# Substitutions in a minibinder against a Balneatrix alpica hydrolase

The target was an alpha/beta fold hydrolase from Balneatrix alpica.

Target sequence: MVNSEVDIVLLHGAGAGHGSAFLLQLARELSAFAAVEPLTLAYMQEMEASGRRRPPPRFERLQEELQARLDQRARSCWLVGKSMGGRLAMALRPHPRVCGAVALGYPLHPPGKKQQLRLPPLQCSAKPGLILQGQRDPFGQPQEFVALALPSQVQLQGVEGADHDWRTPVGGMSLAALLRQASLDIATFIKNTDTK

Starting binder sequence: VNEREEVIRRFFEERGLEDSPEFYEILDEFLELEKLKEEYEDDDDDDDLDEWLFEQFYDALYEVLKDNDLIFEFLKEVFQKGLFS

Modelled complex:
């Protein structure tokens, strides 16, 4: 079991903050083994306060913001993020306060543009990374990651039937069931990393 | 009429839903997202703008169609045509 002293900073995706069903459920599941801190980026705070939707700023601005927030931490943490938040989690693995990262639905490429690969976040650090990827994710399917021969410290697991938001076809597993399993997989991944 | 609007129209027409409330809700959302892309797109091409637009459009599809299989088929067709690209 993962040590209860584990800190997780939880990162939202581009379009919805920590009030989404996905992130609420994920935070609940992760709280069984970790201290979970939902981190809301400034643009998302603005969107939630105004009630008017807007896109995130450039990725570099998001990296700078997360870096500044991590600089203020006294304790080390794992970064766990959905979609854009997962890409951000992977990109910030070099930070001294970061133990490793988990991406749920890593956006490998824009839909329909499979040649425009977002590889640097996956290649930027020797620290551990875990990608939990829906089999039907239009931003990248598990076989696309396998073909890339990722660094050995970055592991990949497919999520059966799931699209980018982990919705499944009729008869497939529920979101809650998928996130329960994902939480167990994350706990195992973190524990295995702690054994050196 | 842009080619992506025609993909949306064709998808609904093929399924007997042309001129339905569902079709118009999805078309209106697509047109609004194109405006937001125009408003927020800068010369540097924000990597996350396209991701955000896709997520907004997917959420709209889910709220309108409420049918995961239908949404999945729609996304397969739209991806072949490069929505928002």
């Amino acid at each position: 079991m993962v040590n209860s002293e584990v800190d997780i900073v939880l990162l939202h995706g581009a379009g919805a903050g920590h009030g989404s069903a996905f992130l609420l459920q994920l935070a609940r599941e992760l709280s069984a083994f970790a201290a979970v801190e939902p981190l809301t980026l400034a643009y998302m705070q603005e969107m939630e306060a105004s009630g008017r939707r807007r896109p995130p700023p450039r990725f570099e601005r998001l990296q700078e913001e997360l870096q500044a927030r991590l600089d203020q931490r006294a304790r080390s943490c794992w970064l766990v993020g959905k979609s854009m938040g997962g890409r951000l989690a992977m990109a910030l693995r070099p930070h001294p306060r970061v133990c490793g990262a988990v991406a749920l639905g890593y956006p490998l490429h824009p839909p329909g543009k499979k040649q425009q690969l977002r590889l640097p976040p996956l290649q930027c650090s020797a620290k551990p990374g875990l990608i939990l990827q829906g089999q039907r994710d239009p931003f990248g399917q598990p076989q696309e990651f396998v073909a890339l021969a990722l660094p050995s410290q970055v592991q990949l697991q497919g999520v059966e039937g799931a699209d980018h938001d982990w919705r499944t076809p009729v008869g497939g597993m529920s979101l809650a069931a998928l996130l329960r399993q994902a939480s167990l997989d994350i706990a195992t991944f973190i524990k295995n990393t702690d054994t050196k | 009429v842009n080619e992506r609007e025609e993909v949306i129209r064709r998808f609904f027409e093929e399924r007997g839903l042309e001129d339905s409330p569902e079709f118009y809700e999805i078309l209106d959302e697509f047109l609004e997202l194109e405006k937001l892309k125009e408003e927020y797109e800068d010369d540097d091409d924000d990597d996350d703008l396209d991701e955000w637009l896709f997520e907004q459009f997917y959420d709209a599809l889910y709220e309108v169609l409420k049918d995961n299989d239908l949404i999945f088929e729609f996304l397969k067709e739209v991806f072949q045509k490069g929505l928002f690209s």

All structures and binding effects described here came from computation, not from experiment.

## Mutant 1: E29F

Glu29, in the binder's second helix, formed a salt bridge with the target's Arg53. Carrying E29F, the design was predicted to be a weaker binder than the starting sequence, which remained the running best. Phe29 made no lasting contact with the target, so the substitution probably gave up a useful charge pair for nothing in return.

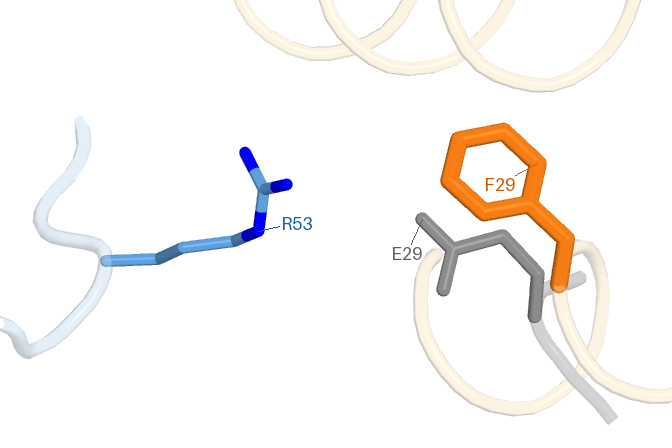
E29F beside the target's Arg53, with the old side chain in gray, the new one in orange and the target residue in blue. Throughout, dashed lines are the polar contacts of just the one model drawn; the text counts only contacts that most of the models share.

## Mutant 2: Y58F

Tyr58, in the binder's third helix, hydrogen-bonded to the target's Asp163 and lay against both it and Arg167. Predicted affinity after Y58F improved, making this mutant the running best. Phe58 only grazed Arg167, but the binder's fourth helix gained contacts: Asp69 bonded to the backbone of target Val170, and Phe72 settled against target Thr168 and Pro169. The benefit may therefore have been indirect.

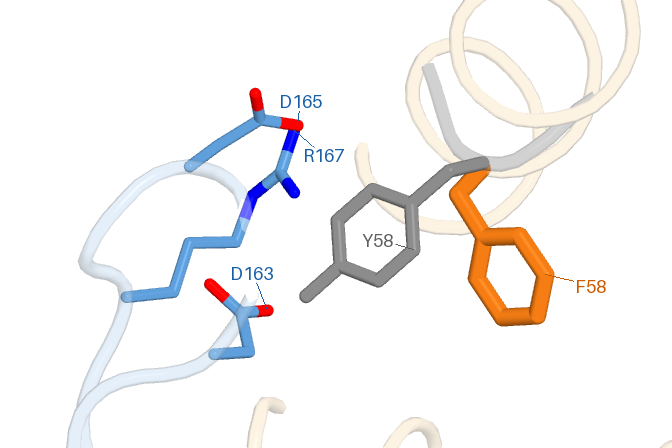
Y58F with the target's Asp163, Asp165 and Arg167.

## Mutant 3: L33V+D44E

The binder's Leu33, in helix 2, brushed target Arg53, while its Asp44, in the following loop, lay against target Arg58 in a salt bridge. L33V+D44E was worth a look, because it greatly impaired predicted binding; it was not kept.

Val33 still brushed Arg53, but Glu44 had no steady partner, and the binder's Asp46 lost its bonds to target Phe59 and Arg87. The longer acid may have unsettled the loop despite keeping its charge, although neither substitution was tried alone.

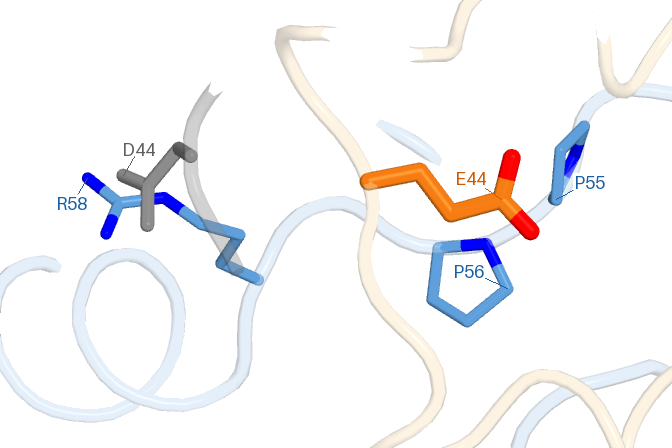
D44E near the target's Pro55, Pro56 and Arg58, with the old binder laid onto the new pose.

## Mutant 4: Q56I+N68H

The binder's Gln56, in helix 3, hydrogen-bonded to target Arg53, and its Asn68, in helix 4, to the backbone of target Thr168. Once Q56I+N68H was made, the modelled interaction was undermined, and the running best stood.

Ile56 rested on Arg53 without a hydrogen bond. His68 bonded to the target's Arg136, Asp163 and Arg167 backbone, but the binder's Asp69 let go of target Val170. The new bonds apparently did not repay the losses, and either substitution could have been responsible.

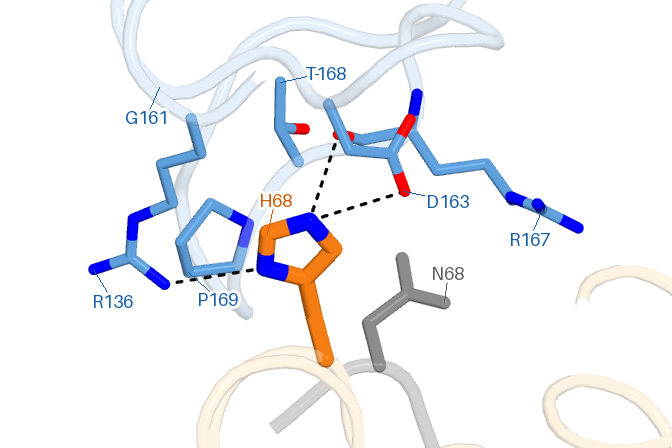
N68H among the target's Arg136, Asp163, Arg167, Thr168 and Pro169.

## Mutant 5: D50V+E55L

In binder helix 3, Asp50 touched target Pro110 and paired with target Arg118. The binder's Glu55 bonded to the target's Gly15 backbone and Lys82, close to the like charge of Asp165. With D50V+E55L, the computed affinity stayed about where it was, and the pair was not adopted.

The binder shifted, with Val50 grazing target Pro111 and Leu55 meeting target Phe139. New nonpolar contact and relief from repulsion may have offset the lost salt bridges.

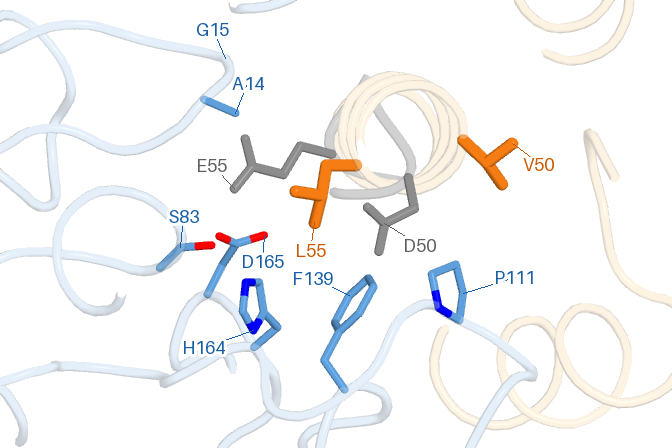
D50V+E55L with target residues including Gly15, Pro111, Phe139 and Asp165.

## Mutant 6: L36I+L49D

The binder's Leu36, in helix 2, skimmed target Arg53, and its Leu49, in helix 3, sat on target Pro55. Carrying L36I+L49D, the design was expected to bind more weakly than the running best and was set aside.

Ile36 leaned more fully on Arg53, but Asp49 held no contact, and the binder's Asp46 lost target Phe59 and Arg87. A carboxylate is a poor partner for a proline ring, which makes L49D a plausible but unproven cause.

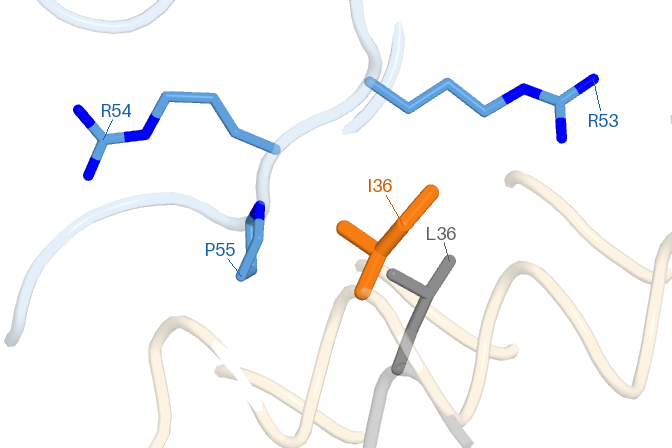
L36I beside the target's Arg53, Arg54 and Pro55.

## Mutant 7: D48F+F72Y

Asp48, in the binder's loop, touched target Met84 and formed a salt bridge with target Arg87. Phe72, in binder helix 4, lay against the target's Arg136, Asp163, Thr168 and Pro169. Predicted affinity after D48F+F72Y was reduced, so neither was kept.

Phe48 reached the target's Pro56, Leu62 and Met84, while Tyr72 exchanged its former partners for target Pro138. The lost charge pair, the displaced ring or both could have accounted for the decline.

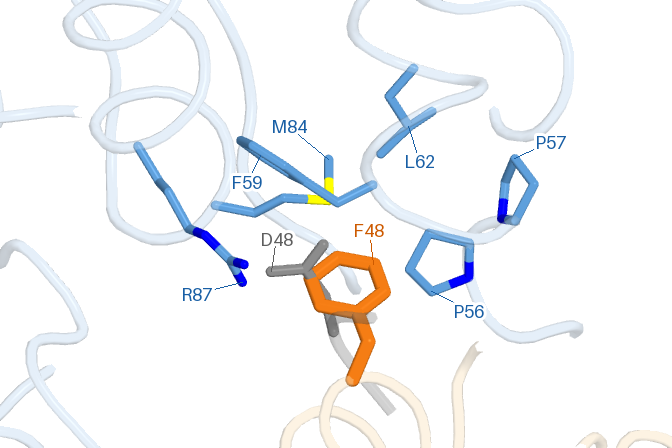
D48F with target residues including Pro56, Leu62, Met84 and Arg87.

## Mutant 8: E51R

Glu51, in binder helix 3, nestled among the target's Ala14, Ser83, Met84 and Phe139, hydrogen-bonding to Ser83 and the backbones of Ala14 and Met84. E51R was worth a look, because it severely impaired predicted binding; the running best was retained.

The mutant could not be placed reliably on the target, leaving its contacts unknown. A long, positive side chain probably did not suit a pocket that had held a carboxylate.

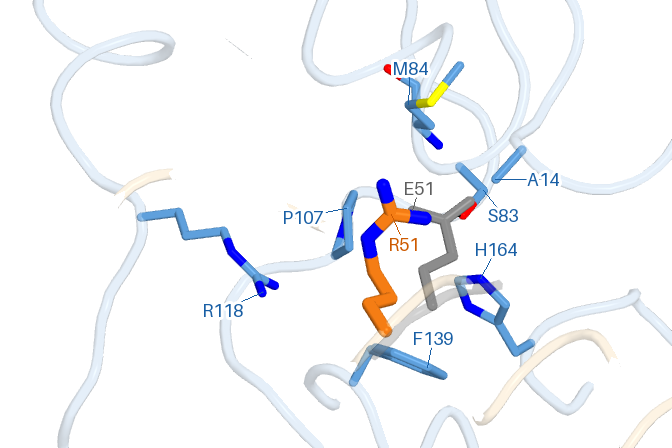
E51R with target residues including Ala14, Ser83, Met84 and Arg118.

## Mutant 9: E32W

Glu32, in binder helix 2, made only glancing contact with target Arg53. Once E32W was made, the predicted interaction was weakened, and the substitution was dropped. Trp32 lay against Arg53, but the binder's Asp44 lost its salt bridge to target Arg58. Removing an acid near this arginine-rich stretch may have cost more than the ring supplied.

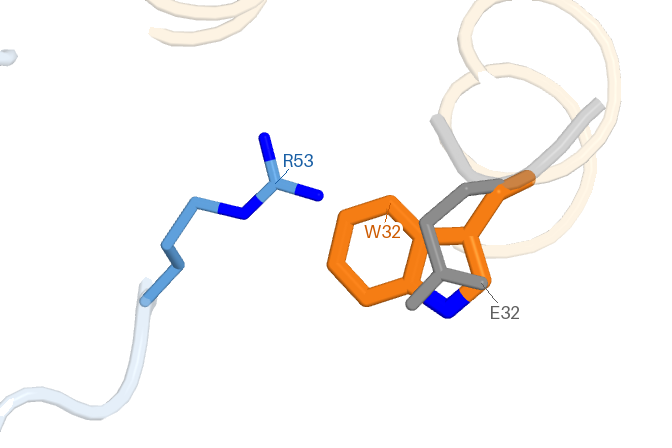
E32W next to the target's Arg53.

## Mutant 10: W52F+E55D

Trp52, in binder helix 3, contacted the target's Ala14 and Arg53 through Pro56, and bonded to the Arg54 backbone. The binder's Glu55 engaged target Gly15 and Lys82. With W52F+E55D, the predicted affinity rose, and both substitutions joined Y58F in the running best.

Phe52 lost the hydrogen bond but kept its neighbours and added the target's Gly15 and Met47. Asp55 still bonded to Gly15 and sat near target Asp165, without the Lys82 salt bridge. The binder's Leu33 and Leu36 closed onto target Arg53. Smaller side chains may have allowed a snugger fit, though the credit could not be divided.

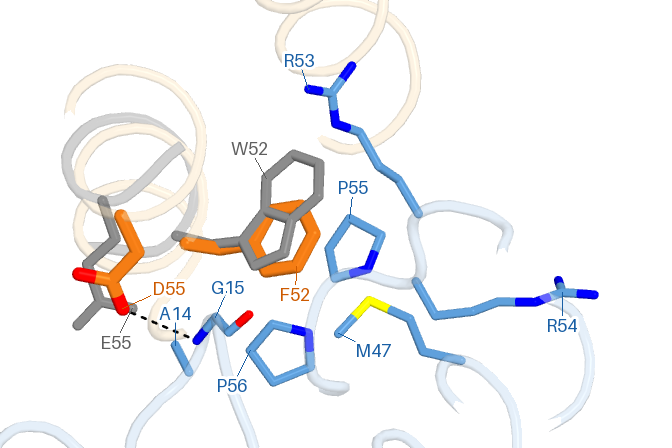
W52F+E55D with the target's Ala14, Gly15, Met47 and Arg53 through Pro56.

## Mutant 11: F58Q

Phe58, in binder helix 3, only just reached target Arg167. Carrying F58Q, the design was predicted to bind much like the running best, which stayed in place. Gln58 hydrogen-bonded to target Asp165, while the binder's Asp69 and Leu75 lost target Val170 and Asp163, respectively. Gains and losses seemed to cancel.

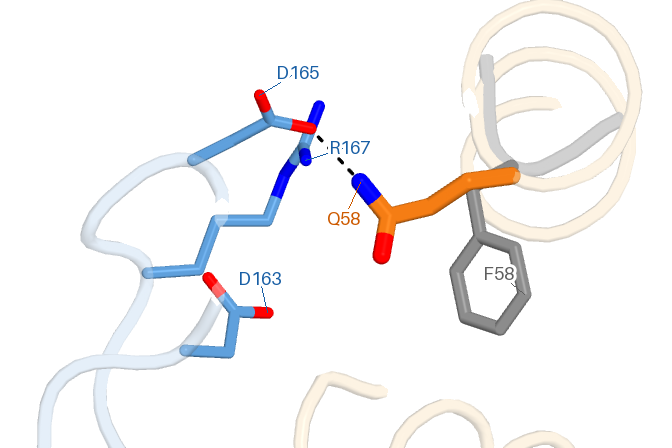
F58Q with the target's Asp163, Asp165 and Arg167.

## Mutant 12: D45M+E51F

Asp45, in the binder's loop, had no steady partner, whereas its Glu51 hydrogen-bonded to the target's Ala14, Ser83 and Met84. Computed affinity after D45M+E51F was sharply reduced, and the pair was discarded.

Met45 rested on target Pro57 and Arg58, and Phe51 on target Pro107 and Phe139, with the pocket's hydrogen bonds gone. Taken with E51R, this suggested that losing the glutamate was the larger problem.

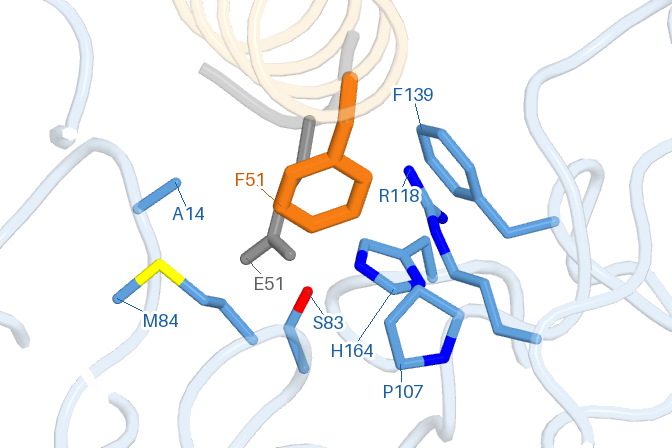
E51F with target residues including Ser83, Met84, Pro107 and Phe139.

## Mutant 13: E51P+D55F

The binder's Glu51 occupied the pocket at target Ser83, and its Asp55, a helical turn away, bonded to the backbone of target Gly15. E51P+D55F was worth a look, because it greatly impaired modelled binding; it was not carried forward.

No trustworthy arrangement of the complex emerged, so contacts could not explain the result. Both carboxylates were gone, and proline may also have distorted helix 3.

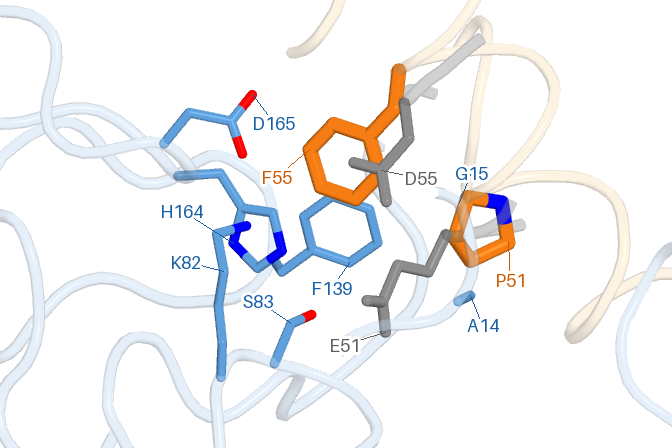
E51P+D55F laid onto the earlier design's pose, near the target's Ala14, Gly15, Lys82 and Ser83.

## Mutant 14: D45A+F72Y

Asp45, in the binder's loop, made no lasting contact, while its Phe72 lay against the target's Arg136, Asp163 and Arg167 through Pro169. Once D45A+F72Y was made, the predicted interaction was undermined, leaving the running best unchanged.

Ala45 also lacked a partner. Tyr72 bonded to Asp163 and touched target Pro138, but left the rest of its patch. Both mutants containing F72Y moved this way, suggesting that the hydroxyl fitted poorly, though it was never tested alone.

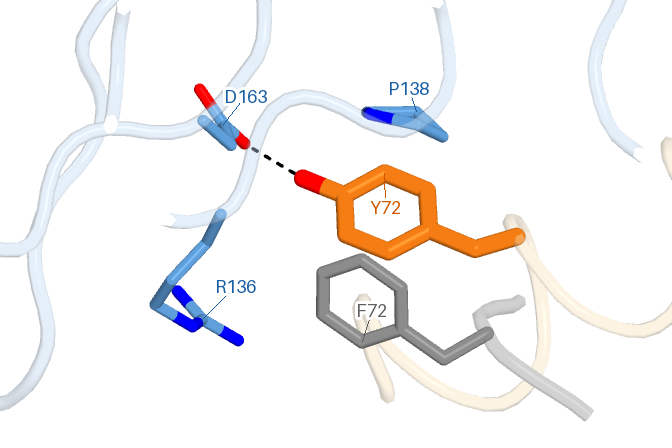
F72Y near the target's Arg136, Pro138 and Asp163, with the old binder laid onto the new pose.

## Mutant 15: D46Y+F58Q

Asp46, in the binder's loop, shared a backbone hydrogen bond with target Phe59 and paired with target Arg87; the binder's Phe58 grazed target Arg167. With D46Y+F58Q, the computed affinity rose, giving a new running best.

Tyr46 lay along the target's Pro55, Pro56 and Pro57, and Gln58 bonded to target Asp163 and Asp165. The binder's Asp44 and Asp45 gained backbone bonds to target Arg58. Since F58Q alone had changed little, the gain probably depended on Tyr46, whose aromatic ring suits proline surfaces.

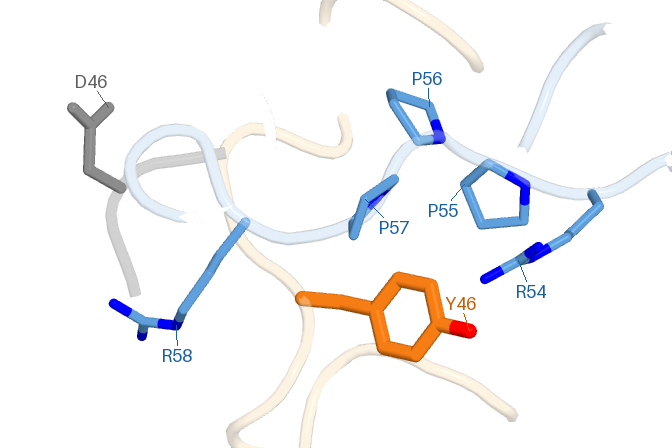
D46Y along the target's Arg54 through Arg58, with the old binder laid onto the new pose.

## Mutant 16: D47S+Q80I

Asp47, in the binder's loop, touched target Arg58 and bonded to the backbone of target Phe59. Gln80, in binder helix 4, brushed target Gly112. Carrying D47S+Q80I, the design was predicted to be a weaker binder than the running best and was not kept.

Ser47 bonded to the target backbone at Pro56, Pro57 and Phe59, and Ile80 had no stable contact. The binder's Tyr46 slipped off Pro56 and Pro57, and its Asp48 lost target Arg118, so a rearranged loop may have been the cost.

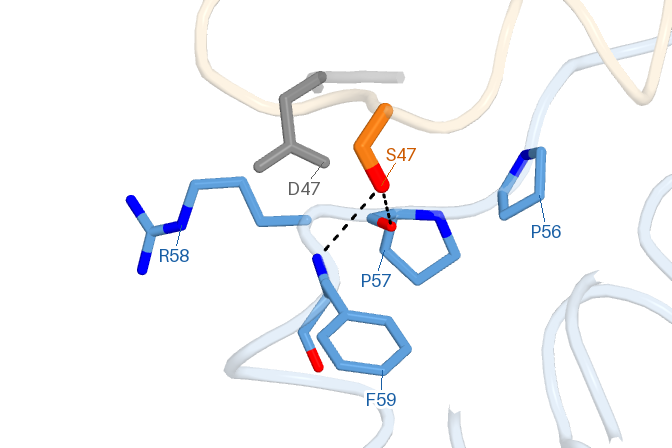
D47S with the target's Pro56, Pro57, Arg58 and Phe59.

## The final design

The overall best was mutant 15, which differed from the start by D46Y+W52F+E55D+Y58Q and was predicted to bind far better.

Final sequence: VNEREEVIRRFFEERGLEDSPEFYEILDEFLELEKLKEEYEDDDDYDDLDEFLFDQFQDALYEVLKDNDLIFEFLKEVFQKGLFS

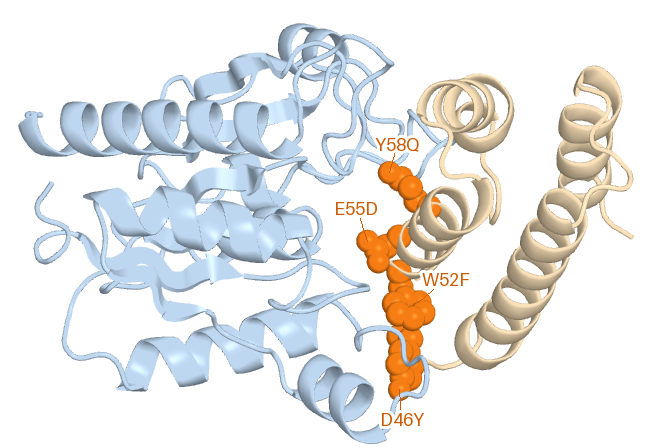
The final complex, with the target in pale blue, the binder in pale orange and side chains that differ from the start as orange spheres.

## What this target wants from a binder

The predictions favored an acidic binder facing the target's arginines. In the final design, the binder's Glu29 and Glu32 paired with target Arg53, while its Asp48, Asp50 and Glu51 engaged target Arg87, Arg118 or both. Glu51 looked the most important to keep, since every mutant that replaced it fared far worse.

They also favored aromatic and nonpolar side chains along the target's Pro55 to Pro57 stretch, supplied by the binder's Tyr46, Leu49 and Phe52. Binder Asp55, which arrived with Phe52, held the backbone of target Gly15, and binder Phe72 suited the patch around target Thr168. Binder position 58 accepted phenylalanine or glutamine.

The predictions argued against a positive or nonpolar residue at binder position 51 and aromatics at 29 or 32. Less certainly, because the substitutions came in pairs, they disfavored tyrosine at 72, an acid at 49, and replacing the loop aspartates at 44, 47 or 48. New contacts at one position often came with losses elsewhere, so each substitution is best judged across the whole interface.